Improving a minibinder against bacterial 3-dehydroquinate dehydratase

The starting design is a helical minibinder of 94 residues that lays its fourth helix across a helical surface of bacterial 3-dehydroquinate dehydratase, an enzyme of the shikimate pathway. Every structure and outcome here is a computed prediction, and no binding has been measured.

Target sequence: MRHVLVLNGPNLNLLGVREPEVYGSATLADIGALCRAEGLLLGLVVDFRQTNAEHEMLAWIHAARGVYNAIAINAAAWTHTSIALHDALKTFDGPVVEVHLSEPMEREAFRHTSYIEPLAAARFAGMGPEGYVRALAWIAQSERPGP

Starting design: MSEVERLKERWAREYAELVREDAGDEEAARELAREIRAATPEELAELNRELVDRVLERARRRGVPVDPERFWREARDIFRPVLAELIKIEERRR

Backbone model:
Amino acid sequence: MRHVLVLNGPNLNLLGVREPEVYGSATLADIGALCRAEGLLLGLVVDFRQTNAEHEMLAWIHAARGVYNAIAINAAAWTHTSIALHDALKTFDGPVVEVHLSEPMEREAFRHTSYIEPLAAARFAGMGPEGYVRALAWIAQSERPGP
Amino acid sequence: MSEVERLKERWAREYAELVREDAGDEEAARELAREIRAATPEELAELNRELVDRVLERARRRGVPVDPERFWREARDIFRPVLAELIKIEERRR
């Protein structure tokens, strides 16, 4: 059975509290349950995590090698700022899928660069929680042999 | 009615409609709706797979052209909210 690590970056723990016009009313717990439900339906074991500590995110990625078959990541602000995160994700031995709740290219100019996109096998943005569902479906459909 | 039971009722109704429209199988539509309504929360995930397989096998035997991948995808989309709610309930009990 394939294992998928779904990673969530800083401030995503506040989803559903503020700005429902931008992110909707779904909480991170709602998205986690949605991901685990999709995983069960697709035959994937989903591990869903969030942190505001970059060192913890890096450690999780390092530990994922040889353990998880794929990573789906919504890196939030670190998408636009973290070469360290980029480099960590490049060490992972399976596909990495980039997820965003909103579309960064439609927001502030400082969100227009992604350090994740160059290494990502696929990208889903601007569709709210559905982006996570699409990422998991993409992973499940992948017959790509791991490296 | 609990949120799970409300979602189960919606699932039963929508899935029966999918079966009627895509497979033209009124008997299967009625049977699966009864099974969904009778199922315990613990049975629901396995039931979804079993029902999809049964509908597709019946369509094959009847010579009705149904795209299995699309039907499975539509069935998953209908069922996912029920399963997500069940997972949330279990997670709150921890």

Along helix 4, binder Glu69 hydrogen-bonds to target Gln141, and binder Arg76 rests on target Leu41 and Leu42. Binder Arg80 lies against target Leu34, Glu38, Leu41 and Val133, forming a salt bridge with the glutamate. Binder Leu83, Ala84 and Ile87 together cover target Ala33, Leu34, Arg36, Ala37, Leu40 and Leu41. At the far end, binder Lys88 and Glu91 form salt bridges with target Asp30 and Arg36, respectively.

Each round edits the best binder so far, called the reference, and is compared with it. The starting design is the first reference.

Round 1. With Ile87Pro and Lys88Glu, the design is predicted to bind much more weakly. In the reference, Ile87 sits on target Ala33, Arg36 and Ala37, and Lys88 pairs with target Asp30. The variant has no reliable placement on the target. Proline tends to break helices and glutamate would face a like charge, so either edit could be responsible.

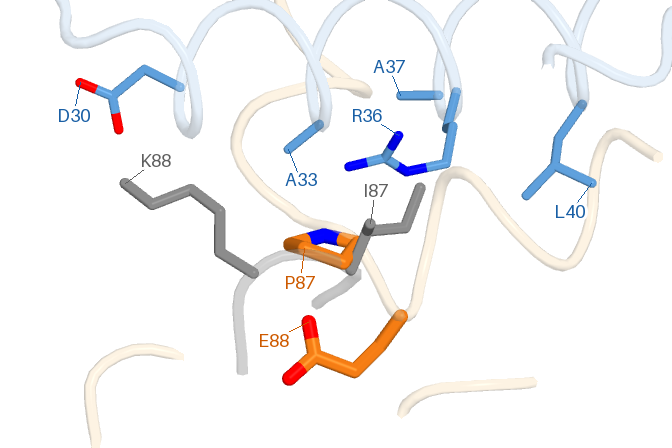
Ile87Pro and Lys88Glu, laid onto the reference pose near target Asp30, Ala33, Arg36 and Ala37, with old side chains gray, new ones orange and target residues blue. Each close-up shows one of several predicted models, with close polar atoms joined by dashes; the discussion ignores those that don't recur across predictions.

Round 2. Glu69Asn and Ile87Asp give a variant predicted to bind far more weakly. No dependable complex emerges. Asparagine may be too short to reach target Gln141, while aspartate brings a charge to the nonpolar patch around target Ala33 and Ala37. The two effects cannot be separated.

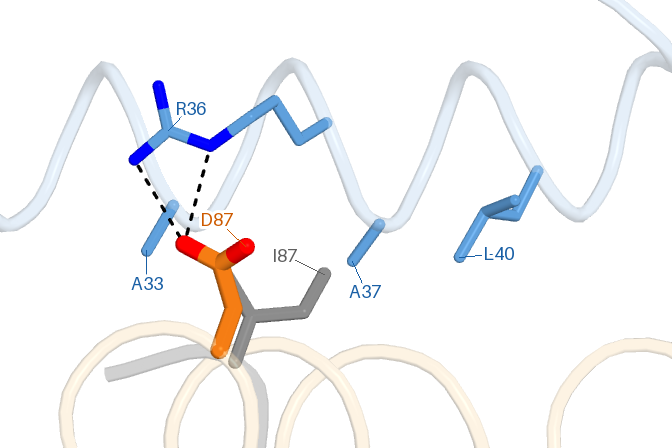
Ile87Asp with target Ala33, Arg36, Ala37 and Leu40.

Round 3. Arg80His, on its own, is predicted to bind more weakly. Histidine keeps arginine's packing partners, adds target Ala37 and hydrogen-bonds to the backbone of target Leu34 and Glu38. However, the salt bridge to Glu38 disappears, and binder Arg76 leaves target Leu42. The new contacts apparently do not repay these losses.

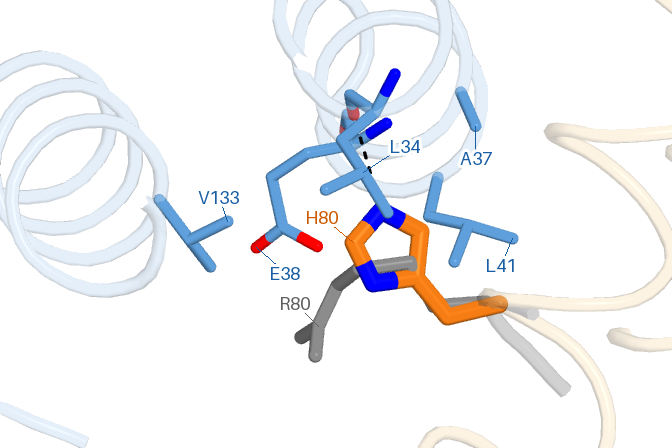
Arg80His among target Leu34, Ala37, Glu38, Leu41 and Val133.

Round 4. Arg80Met comes with Leu83Val, and the design is predicted to bind much more weakly. Its position is too uncertain to read contacts from. Methionine cannot form the salt bridge to target Glu38. Valine is less suited to a helix than leucine and may fall short of target Ala37, Leu40 and Leu41.

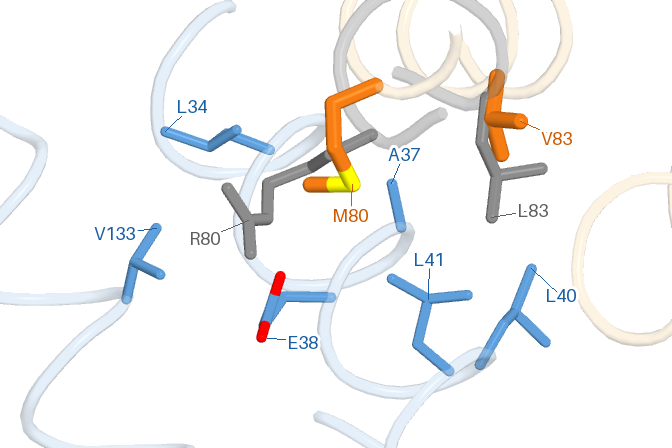
Arg80Met and Leu83Val facing target Leu34, Ala37, Glu38, Leu40 and Leu41.

Round 5. The Arg80Gln variant is predicted to bind far more weakly. This single edit is enough to leave the binder without a well-defined pose. Glutamine is neutral and shorter than arginine, so it probably replaces neither the charge pairing with target Glu38 nor the broad contact with target Leu34, Leu41 and Val133.

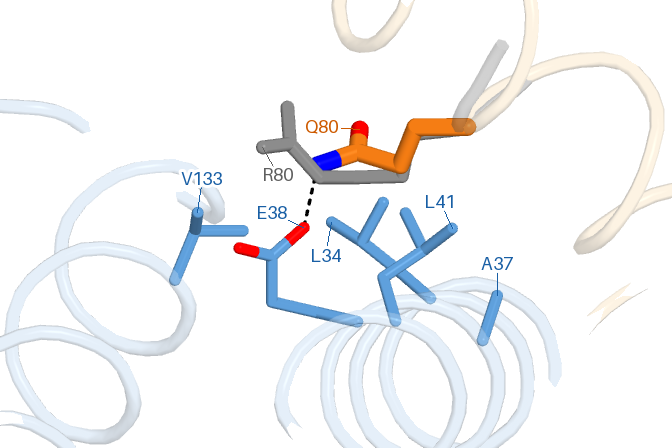
Arg80Gln beside target Leu34, Glu38, Leu41 and Val133.

Round 6. Combining Arg80Gly with Ala84Val yields a design predicted to bind much more weakly. Again, its placement is unreliable. Glycine removes all of arginine's side-chain contacts and tends to loosen a helix, while valine may crowd the spot where alanine meets target Ala33 and Leu34. Since position 80 changes too, the result says little about valine itself.

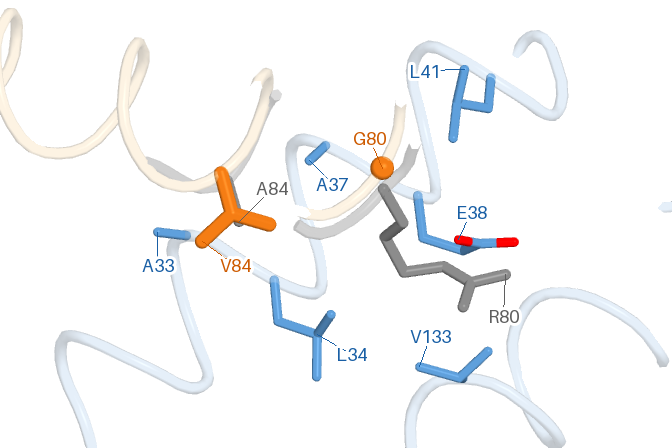
Arg80Gly and Ala84Val with target Ala33, Leu34, Glu38 and Leu41.

Round 7. Carrying Arg49Ile and Phe79Tyr, the design is predicted to bind more weakly. Arg49, on helix 3, only grazes target Leu40 and Leu41, and isoleucine makes no lasting contact. Tyrosine reaches target Leu41, which phenylalanine does not steadily do, but binder Arg76 loses target Leu42. An added contact evidently need not improve the whole interface.

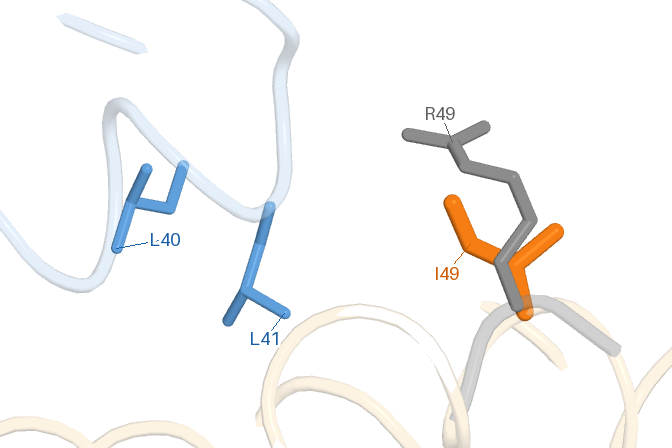
Arg49Ile near target Leu40 and Leu41.

Round 8. Ile87Tyr alone is predicted to bind far more weakly. No trustworthy pose remains to inspect. Isoleucine fits against target Ala33, Arg36 and Ala37, and a large aromatic ring plausibly holds the helices apart there. A need for a compact, nonpolar residue that preserves the helix would also fit the proline and aspartate rounds.

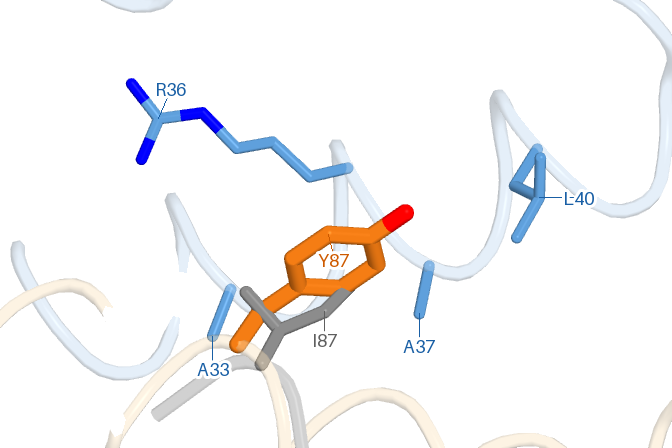
Ile87Tyr opposite target Ala33, Arg36, Ala37 and Leu40.

Round 9. When Arg80His is paired with Leu83Phe, the design is predicted to bind much more weakly. Histidine alone keeps a defined pose and costs less, whereas this pair cannot be placed with confidence. That points to phenylalanine as the added burden, perhaps because its rigid ring fits poorly where leucine meets target Ala37, Leu40 and Leu41.

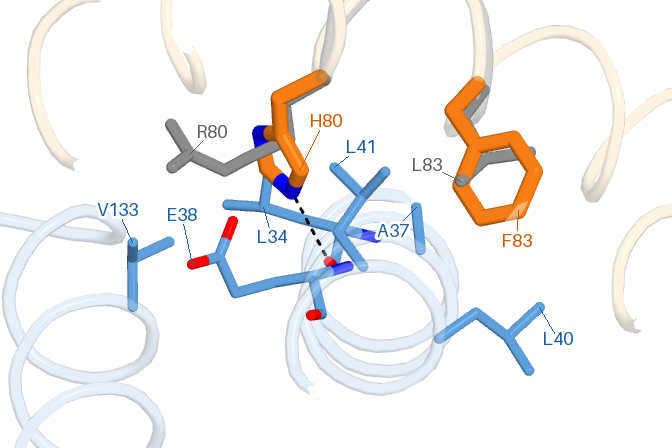
Arg80His and Leu83Phe with target Leu34, Ala37, Glu38, Leu40 and Leu41.

Round 10. With Trp72Ala, the design is predicted to bind more tightly. The tryptophan, on helix 4, only brushes target Leu41, and alanine has no stable target contact, so direct contacts do not explain the gain. Removing a bulky ring in favor of a good helix former may let the helix settle better. Trp72Ala is carried forward in the new reference.

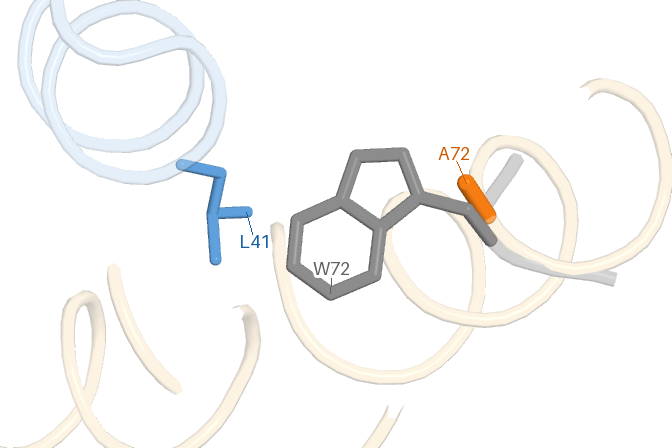
Trp72Ala beside target Leu41.

Round 11. The Glu35Leu variant is predicted to bind more weakly. This position lies on helix 2, where neither side chain engages the target. Elsewhere, binder Ala45 loses target Leu40, binder Arg76 loses the salt bridge it makes to target Glu38 in this reference, and binder Phe79 gains target Leu41. The effect seems indirect, possibly a shift in how the helices sit.

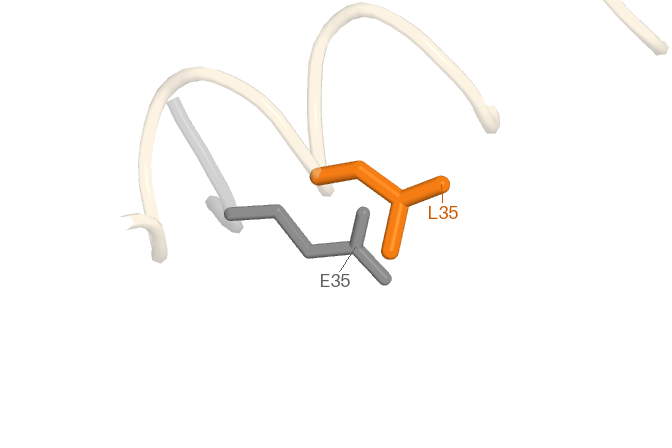
Glu35Leu, with the old binder laid onto the new pose and no target residue close enough to draw.

Round 12. Arg76Thr produces a design predicted to bind much more weakly. Arginine pairs with target Glu38 and lies across target Leu41 and Leu42. Threonine retains only Leu41, which binder Phe79 now also touches. The short, neutral side chain appears to lack the reach and charge that this site rewards.

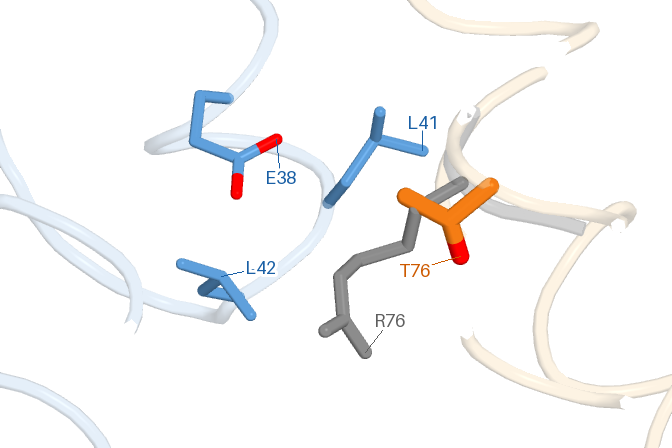
Arg76Thr with target Glu38, Leu41 and Leu42.

Round 13. With Arg80Lys, the design is predicted to bind far more weakly. Lysine keeps the salt bridge to target Glu38 and the contact with target Leu41, but misses target Leu34 and Val133. Binder Ala84 also leaves target Ala33 and Leu34, while target Leu41 loses binder Asn48 and gains binder Phe79. Charge alone seems insufficient. Histidine, which keeps the packing without the salt bridge, costs less against its own reference, suggesting that a broad, flat side chain matters here.

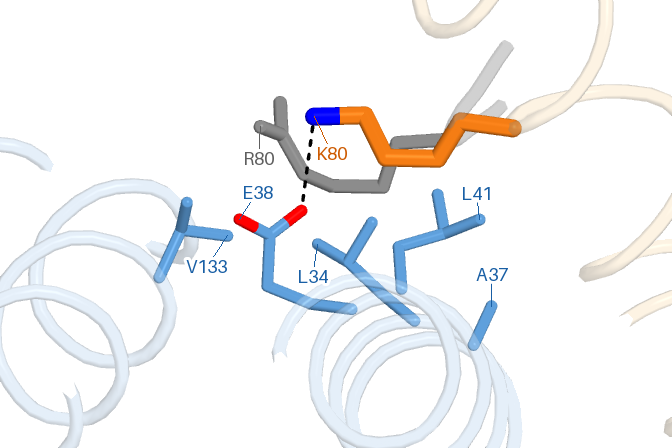
Arg80Lys among target Leu34, Glu38, Leu41 and Val133.

Round 14. Glu69Lys and Arg80Ser together give a design predicted to bind much more weakly. Lysine drops the hydrogen bond to target Gln141. Serine touches and hydrogen-bonds to target Glu38 but reaches none of arginine's nonpolar partners. This agrees with the other results at position 80, though both edits may contribute.

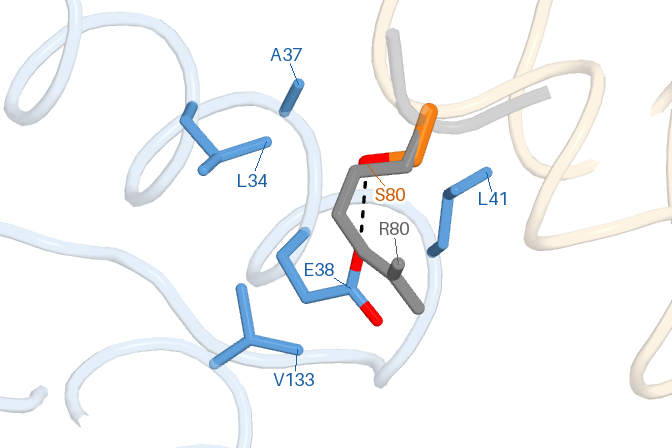
Arg80Ser facing target Leu34, Glu38, Leu41 and Val133.

Round 15. Carrying Glu14Leu and Arg54Glu, the design is predicted to bind more tightly. These positions, on helices 1 and 3, have no persistent target contact before or after, and binder Ala84 loses target Leu34, so the contacts leave the gain unexplained. The binder's own packing or charge balance may benefit. Both edits join Trp72Ala in the reference.

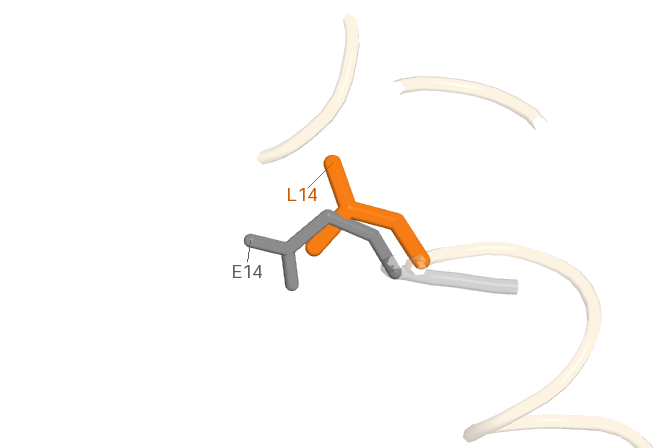
Glu14Leu, with no target residue near enough to show.

Round 16. Trp11Asn is combined with Glu35Leu, and the variant is predicted to bind more weakly. Neither position holds the target before or after, yet binder Leu83 loses target Leu40 and binder Phe79 gains target Leu41. Glu35Leu is already unfavorable alone in an earlier reference, so the share due to Trp11Asn is unclear.

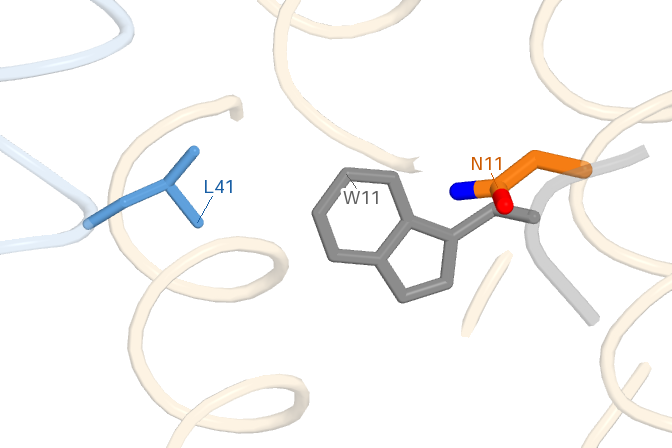
Trp11Asn with target Leu41.

Round 17. Pairing Trp11Asn with Arg93Glu gives a design predicted to bind more weakly. Neither the old nor the new residues steadily touch the target. Even so, binder Glu42 and Leu83 lose target Leu40, and binder Arg80 loses target Leu41. Both Trp11Asn variants disturb binder Leu83, hinting that this helix 1 tryptophan supports the binding face, although the edit is never tested alone.

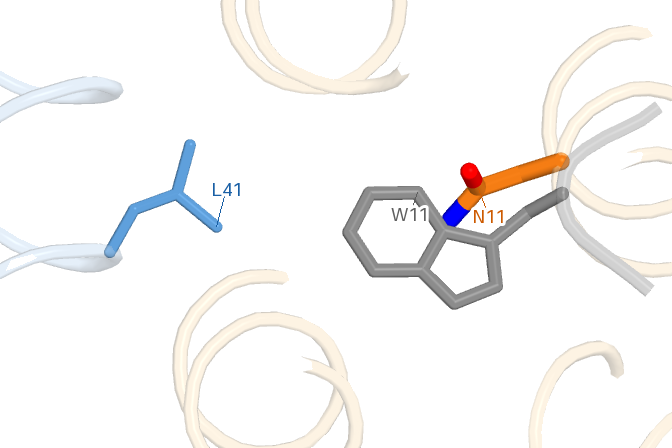
Trp11Asn, shown relative to target Leu41.

The best design is the reference from round 15, which carries Glu14Leu, Arg54Glu and Trp72Ala. It is predicted to bind much more tightly than the starting design, and its interface is modelled with confidence.

Final design: MSEVERLKERWARLYAELVREDAGDEEAARELAREIRAATPEELAELNRELVDEVLERARRRGVPVDPERFAREARDIFRPVLAELIKIEERRR

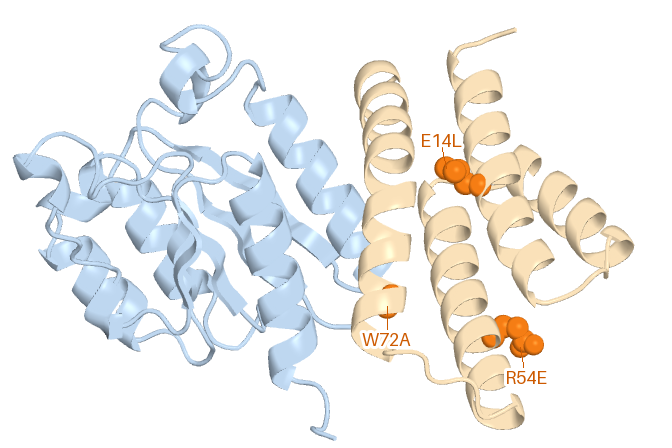
The final complex, with the target pale blue, the binder pale orange and the side chains from Glu14Leu, Arg54Glu and Trp72Ala as orange spheres.

Against this target, the predictions favor a helix that covers the nonpolar strip of target Ala33, Leu34, Ala37, Leu40 and Leu41 while matching the charges beside it. Arginine is preferred at binder positions 76 and 80, where it both pairs with target Glu38 and lies across nonpolar side chains. Binder positions 83 and 87 favor the medium-sized aliphatic residues leucine and isoleucine, with a small alanine retained at 84. Binder Lys88 and Glu91 complement target Asp30 and Arg36, though positions 84, 88 and 91 are never probed singly. From helix 3, binder Glu42, Ala45, Asn48 and Arg49 add contacts around target Leu40 and Leu41.

The predictions disfavor replacing either key arginine, even with lysine at position 80, and placing aromatic rings at 83 or 87. Proline and aspartate at 87 also look unsuitable, on the evidence of paired edits. The predicted gains come from leaving the central residues intact while editing the rim of the interface and positions away from it. Such edits still need checking, because others of this kind disturb the binder's hold on target Leu40.